# A nanobody against the helical face of a TetR-type protein

A phenylalanine lies among glutamates, lysines and tyrosines on the helical surface of the target, an HTH tetR-type domain-containing protein from Bacillales. It offers a binder an aromatic surface with polar neighbours.

Target sequence: MSPREDQQSRKQHILEAAAVLFAERGYYKTTTADVARAVGVTQPYVFHFFKSKEELYLAVLEQASKQIYYAFESVEARPEELKESLGLAFAKLLETHRNEILLVMMSYAIPEPAVREFTRQCFDVVYDRLKARFEQAGFPNPGNEASAFIGTGLVISLSESVGLSKLLPWC

Starting nanobody: EVQLVESGGGLVQAGGSLRLFCAASGFSFLFRQAAWLRQAPGKRREWVALIKANGSTNYADSVKDRFTISRDNAKNTVSLQMNSLKPEDTAIYFCARVRLGRPTLWGQGTQVTVSS

Computed backbone of the complex, before any changes:
Amino acid sequence: MSPREDQQSRKQHILEAAAVLFAERGYYKTTTADVARAVGVTQPYVFHFFKSKEELYLAVLEQASKQIYYAFESVEARPEELKESLGLAFAKLLETHRNEILLVMMSYAIPEPAVREFTRQCFDVVYDRLKARFEQAGFPNPGNEASAFIGTGLVISLSESVGLSKLLPWC
Amino acid sequence: EVQLVESGGGLVQAGGSLRLFCAASGFSFLFRQAAWLRQAPGKRREWVALIKANGSTNYADSVKDRFTISRDNAKNTVSLQMNSLKPEDTAIYFCARVRLGRPTLWGQGTQVTVSS
Repeated sequence: MSPREDQQSRKQHILEAAAVLFAERGYYKTTTADVARAVGVTQPYVFHFFKSKEELYLAVLEQASKQIYYAFESVEARPEELKESLGLAFAKLLETHRNEILLVMMSYAIPEPAVREFTRQCFDVVYDRLKARFEQAGFPNPGNEASAFIGTGLVISLSESVGLSKLLPWC
Repeated sequence: EVQLVESGGGLVQAGGSLRLFCAASGFSFLFRQAAWLRQAPGKRREWVALIKANGSTNYADSVKDRFTISRDNAKNTVSLQMNSLKPEDTAIYFCARVRLGRPTLWGQGTQVTVSS
């Protein structure tokens, strides 16, 4: 096991612990000391990887956003099945990476300029890719379809966060 | 380790072309802005080109229509195609990660020298 592989494993453990704590306590109540304690390392050790709580939070969002992006990119479906297949890809991520996905979907509520800029860039990129997918599949209003699809993701995230399943379409 | 590594610099005659590359490790360009800046001897580091996460670009007037910034999200790289090079383009070129309009990380740079 190389030193770089060990560092990457420790960095990942920090990210996973941070995601749990940020999801449970929110951005403002969570400290890097809390994260260090959860992983069983010192706070300076966390600081070696992430120079601030903001950097740690953005790293959690980046990893989760990449998972969403590549999950959608991996979908291969006929036009009539595309929306359902993308929806199932998102639902599977929410099942397997609940805290991280919910943090991304609710990041618009964090009133920090750097977080808002990242969130805007993330949704901008994902919107453009969804629009392109719907356009290539022959949907007549691909921008509206992309907006509606993202909106459904937000409703699913809200439903999951507060345990109110009747918000879901067709339930 | 979080870092940026520039490459592709060198010596080129006026009118020639070069392509610079910037590889990111420890983070992804996928949802981030990136830029090229340059610093000529005795001058301030100046903005050259910016690319947003959605692919839109901005250029300094002095390089507009000669330089093209691009991104390759699969390779996690940003590049700068430099055409019609002039002696005044001679500088150390730096790749940067950008947040809120300001560089938050950059590498050691790569030297570009344009001879007459």

The structures and binding effects described here may be plausible, but all are computed and none measured. Numbering runs sequentially along each chain, without an antibody scheme.

That phenylalanine is the target's F118. At the start, the binder's CDR1 loop rests against it, CDR2 meets the target's Q121 and D124, and CDR3 covers its P113, A114 and E117. Each round changes the binder's baseline, the best design so far.

## The CDR1 and CDR3 contacts

In round 1, introducing F27G and L30D is predicted to lower binding sharply. In the baseline, F27 only grazes the target's E62, while L30 lies against its K66, Y69 and Y70. The variant cannot be placed reliably. A carboxylate is probably a poor substitute for leucine beside aromatic rings, and glycine may loosen the loop, but the effects cannot be separated.

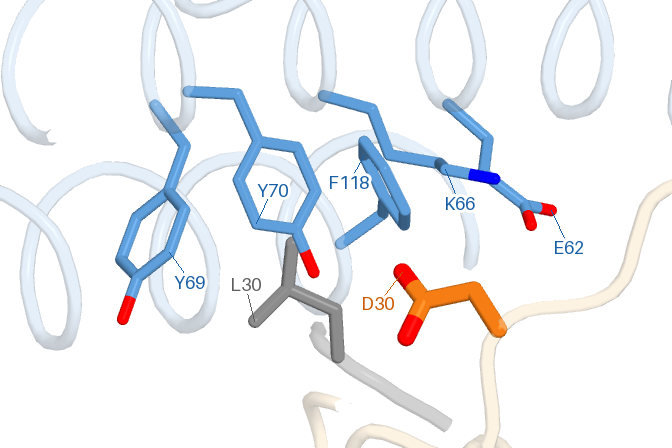
L30D overlaid on the earlier pose, with the old side chain gray, the new one orange, and target residues including K66, Y69 and Y70 blue. Each close-up shows one of several predicted models, with close polar atoms joined by dashes; the text follows the consensus of the predictions, so the two can differ.

Following F31Y and L100K in round 2, the modelled complex is far less stable. F31 normally nestles among the target's S65, K66, Y69, F118, C122 and V125. L100 rests on the target's P113, A114 and E117, and its backbone hydrogen-bonds to E117. Both changes bring polar groups into packed positions, which may explain why no dependable arrangement emerges.

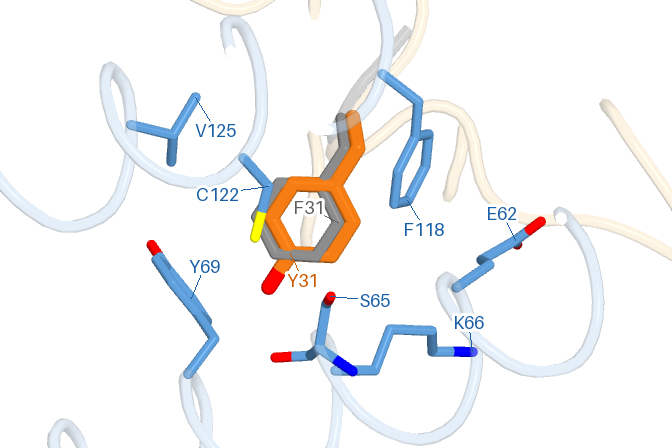
F31Y overlaid on the earlier pose, among target residues S65, Y69, F118, C122 and V125.

Round 3, R32K: essentially no change in predicted binding. Lysine keeps the salt bridge that arginine makes with the target's E62, so either cation seems to serve. Elsewhere, the binder's Q33 and N54 gain packing on the target's Q121 and D124, while its S28 loses a backbone hydrogen bond to E62 and its R99 loses packing on the target's A114. The baseline keeps arginine.

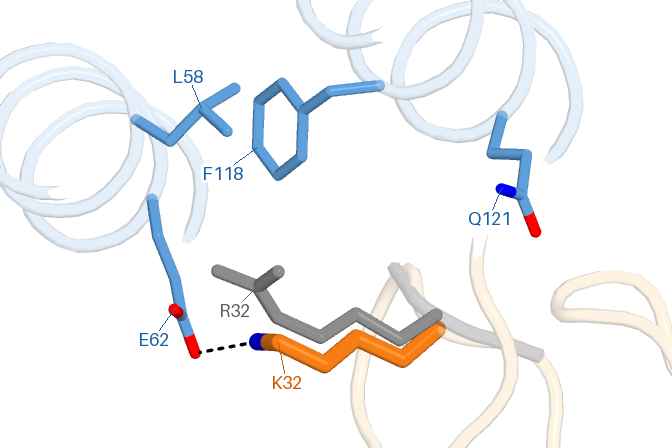
R32K beside target residues L58, E62, F118 and Q121.

In round 4, introducing L30F is expected to weaken binding. Leucine's fit against the target's K66, Y69 and Y70 gives way to an uncertain placement. Phenylalanine is also hydrophobic, so the position appears to select for shape, and a broad, rigid ring may not settle where leucine does.

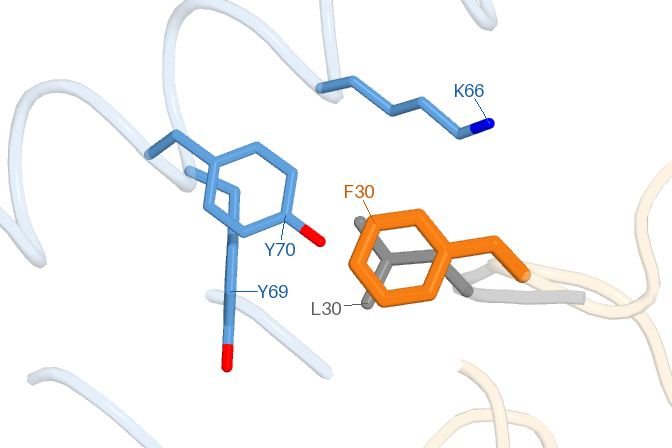
L30F beside target residues K66, Y69 and Y70.

## The CDR2 edge and the nonpolar patches

Following N54Y in round 5, the predicted complex is much less stable. Asparagine hydrogen-bonds to the target's D124, whereas the tyrosine variant has no well-defined binding mode. The long aromatic side chain probably cannot reproduce the amide's close polar contact.

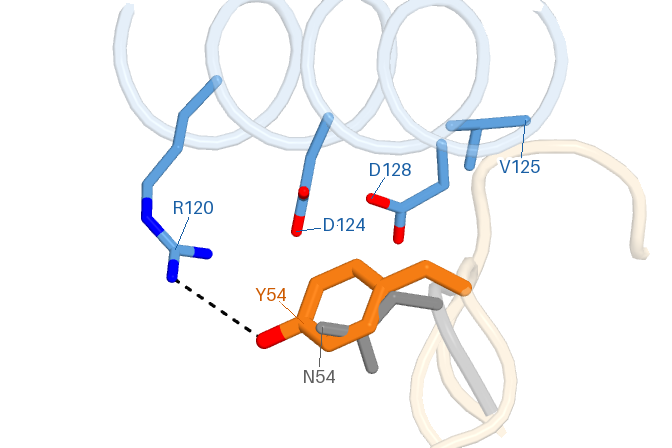
N54Y near target residues R120, D124, V125 and D128.

Round 6, L100K alone: a far worse binder by prediction. Leucine's seat on the target's P113, A114 and E117 has no trustworthy counterpart in the variant, although lysine could in principle pair with E117. This change suffices for a loss like that of round 2, which therefore says little about F31Y.

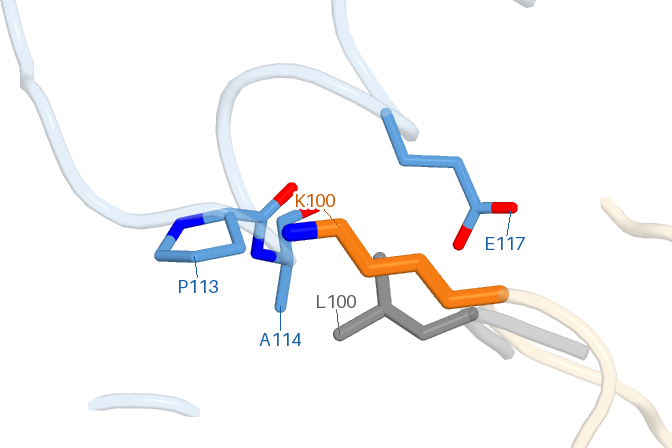
L100K overlaid on the earlier pose, beside target residues P113, A114 and E117.

In round 7, introducing L30R is predicted to reduce binding greatly. The variant's position is unresolved, but arginine would bring a positive charge to where leucine touches the target's K66 and tyrosines. Taken with the aspartate and phenylalanine variants, this suggests a preference for a medium-sized aliphatic side chain.

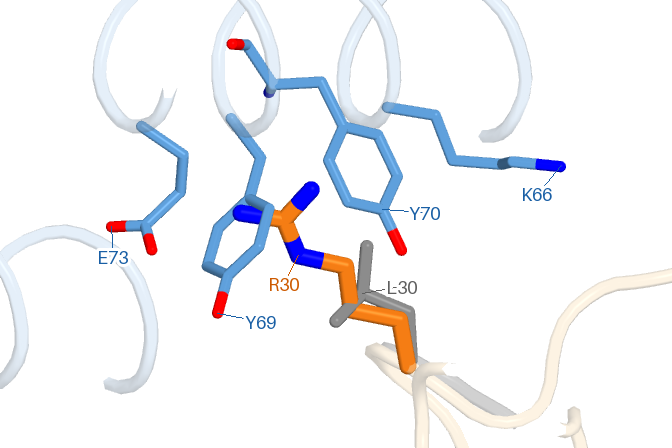
L30R overlaid on the earlier pose, near target residues K66, Y69, Y70 and E73.

Following A53Y in round 8, the computed complex is far less stable. Alanine's methyl group sits against the target's Q121, and with tyrosine no convincing fit is found. There may simply be too little room for a ring.

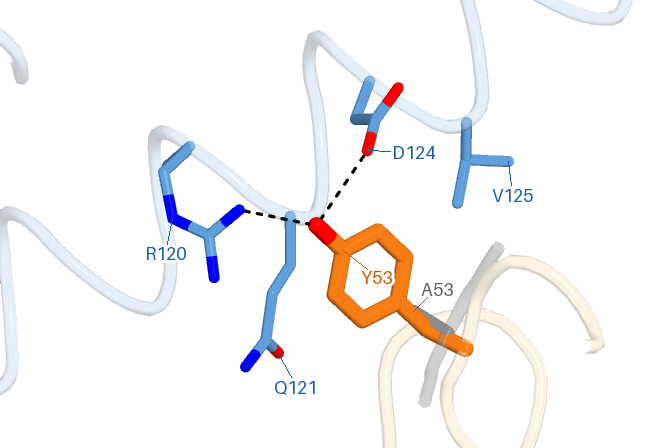
A53Y near target residues R120, Q121, D124 and V125.

Round 9, F31Y with A53P: a much weaker predicted binder. Neither the ring's packing around the target's F118 nor the CDR2 contact with its Q121 can be traced in the variant. A buried hydroxyl could lack a partner, and proline could distort CDR2, but either change might be responsible.

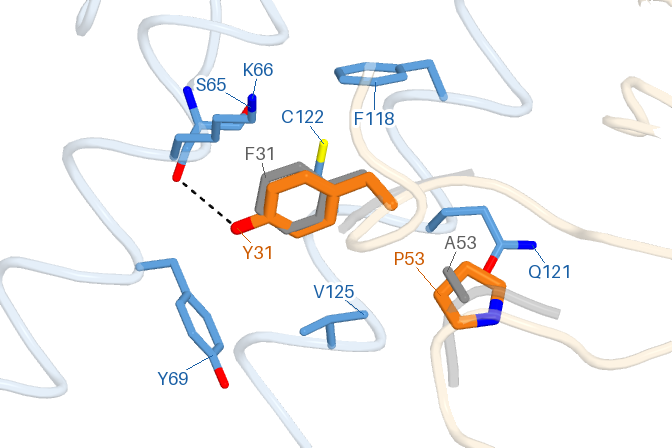
F31Y and A53P with target residues including Y69, F118, Q121 and V125.

In round 10, introducing L100I is expected to lower binding steeply. Leucine's contact with the target's P113, A114 and E117 is not reliably reproduced by its isomer. Isoleucine branches closer to the backbone, which may alter both its reach and the shape of the loop.

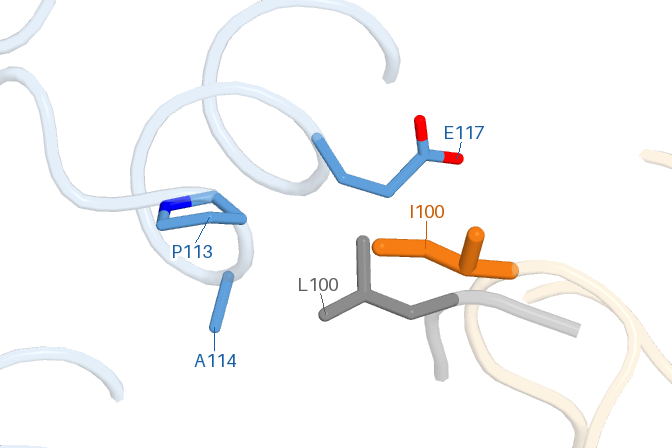
L100I beside target residues P113, A114 and E117.

Following L100A in round 11, the modelled complex is much less stable, and its geometry is uncertain. Alanine is presumably too short to cover the same patch. With lysine and isoleucine also disfavored, size, shape and nonpolar character all seem to matter. The starting design remains the baseline.

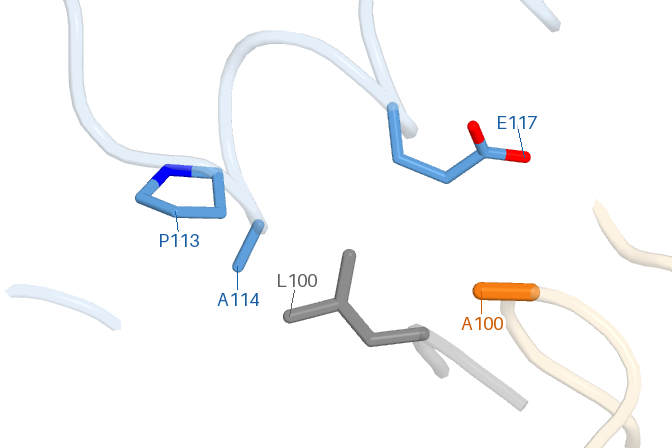
L100A beside target residues P113, A114 and E117.

## The helix bearing F118 and Q121

Round 12, Q33N: a better binder by prediction. Glutamine merely brushes the target's E117 and Q121, whereas asparagine hydrogen-bonds to Q121. The binder's neighbouring R32 also gains packing against the target's F118. Removing a methylene appears to set the same amide chemistry at a more useful distance. Q33N joins the baseline.

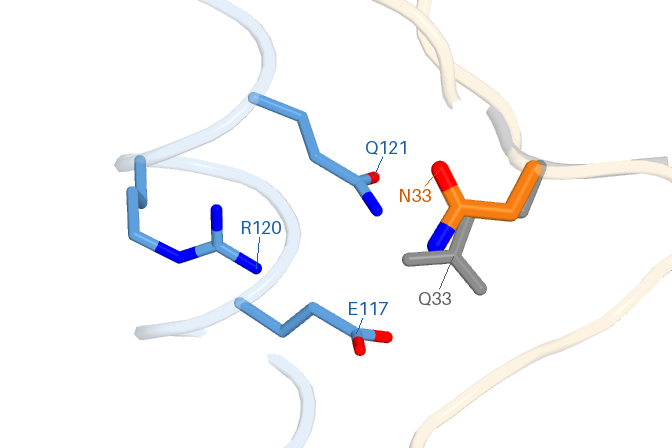
Q33N beside target residues E117, R120 and Q121.

In round 13, introducing N58E and R99L is predicted to raise binding. Binder position 58 makes no lasting target contact before or after. At position 99, arginine's salt bridge to the target's E55 is lost, but leucine extends the packing from the target's A114 to its E117 and F118.

The rest of the interface adjusts. The binder's R97 takes over the salt bridge to E55, and its G26 and F31 gain backbone hydrogen bonds to the target's K11 and Q121, respectively. Its A53 no longer packs against Q121, and its L100 loses the backbone bond to E117. Better nonpolar coverage is a plausible reason for the gain, although neither change is tested alone. Both are carried forward.

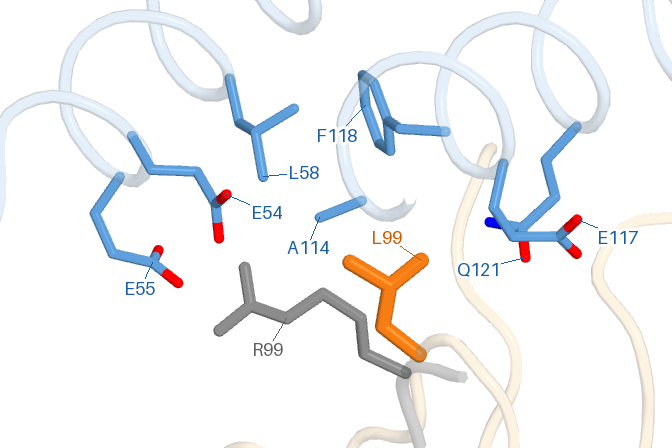
R99L among target residues including E55, A114, E117 and F118.

## The acidic rim at E62, E117 and D124

Following F27L in round 14, the predicted complex is far less stable and has no settled arrangement. F27's marginal contact with the target's E62 does not explain so large a loss. The ring may instead support the conformation of CDR1, which would also fit the result with glycine in round 1.

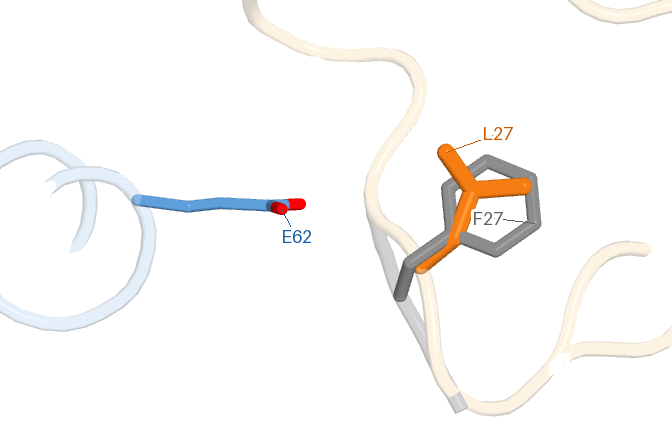
F27L near target residue E62.

Round 15, R32H: a stronger predicted binder. The salt bridge to the target's E62 becomes a hydrogen bond, packing on its F118 persists, and the binder's S28 loses packing against the target's K66. Arginine, lysine and histidine all engage E62, so a polar partner seems useful, but a full charge may be unnecessary. The compact imidazole may suit a spot between a carboxylate and an aromatic ring. R32H enters the baseline.

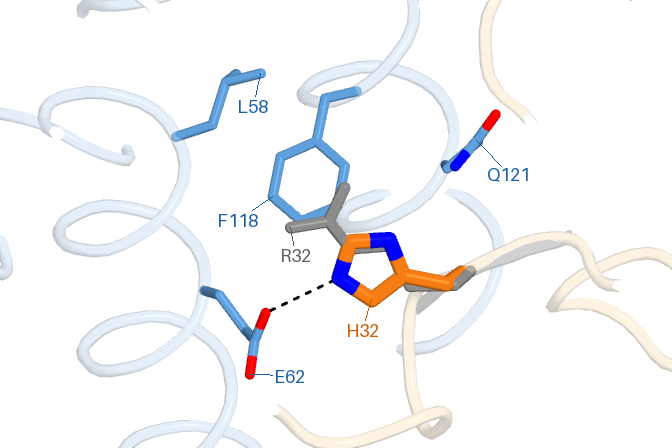
R32H beside target residues L58, E62, F118 and Q121.

In round 16, introducing L100F is expected to weaken binding severely. Leucine still covers the target's P113, A114 and E117 in the baseline, but the variant cannot be positioned with confidence. Extra aromatic bulk apparently fits no better than the smaller, charged or differently branched alternatives.

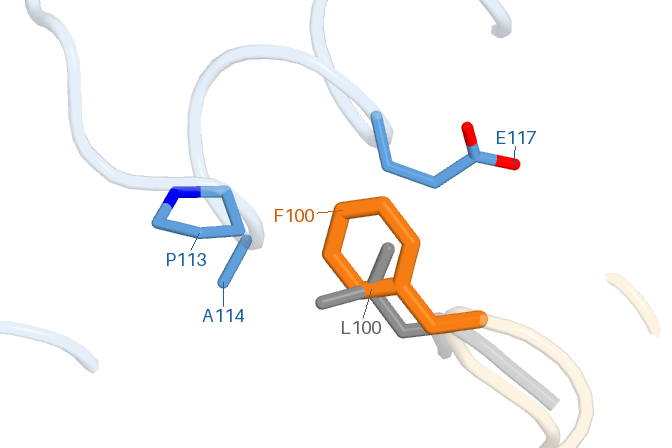
L100F beside target residues P113, A114 and E117.

Following S28P and N54E in round 17, the computed complex is much less stable. Proline touches the target's E62 but, lacking an amide hydrogen, cannot donate a backbone hydrogen bond as serine can. Glutamate still packs against the target's D124, yet loses asparagine's hydrogen bond and brings negative charge close to both D124 and D128. Lost bonds and repulsion are both likely costs, in unknown shares. Neither change is kept.

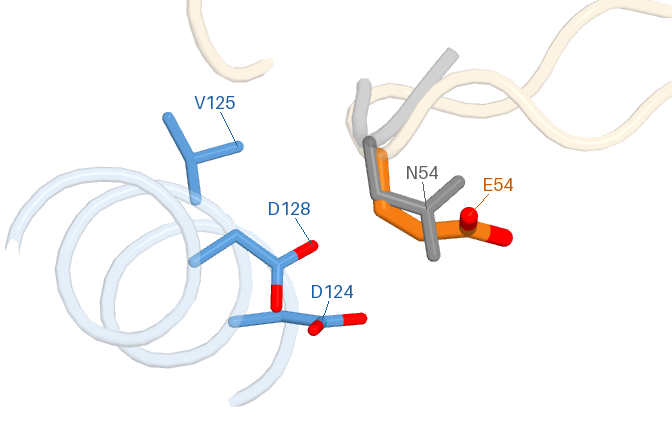
N54E near target residues D124, V125 and D128.

## The whole interface

The best design carries R32H, Q33N, N58E and R99L. It is predicted to bind far better than the start, through a confidently modelled interface.

Final sequence: EVQLVESGGGLVQAGGSLRLFCAASGFSFLFHNAAWLRQAPGKRREWVALIKANGSTEYADSVKDRFTISRDNAKNTVSLQMNSLKPEDTAIYFCARVLLGRPTLWGQGTQVTVSS

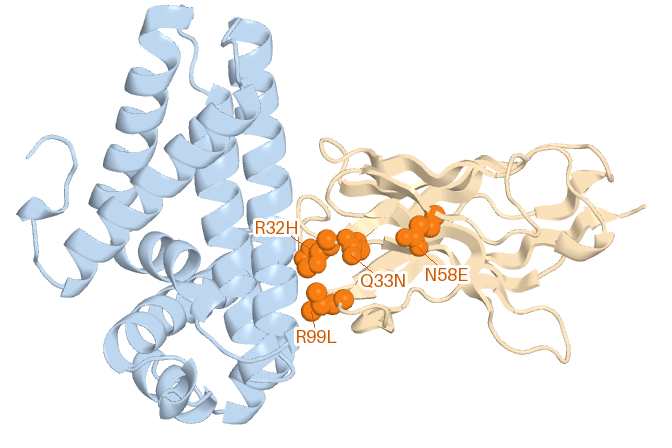
The final complex, with the target pale blue, the binder pale orange and the side chains that differ from the start as orange spheres.

The predictions favor a binder that covers the target's F118 and its surroundings with closely fitted nonpolar side chains. The binder's F31 sits between helices, L30 lies on the tyrosines, and L99 and L100 cover the stretch from the target's P113 to F118. Compact polar groups complete the interface: H32 and the S28 backbone for the target's E62, N33 for its Q121, N54 for its D124, and the G26 backbone for its K11. Phenylalanine is preferred at binder position 27 despite its slight contact.

The predictions disfavor charge or altered shape at binder positions 30 and 100, and bulky rings at 53 and 54. Less certainly, since the evidence comes from paired changes, they argue against proline at 28 or 53, tyrosine at 31, and an acidic side chain facing the target's D124 and D128.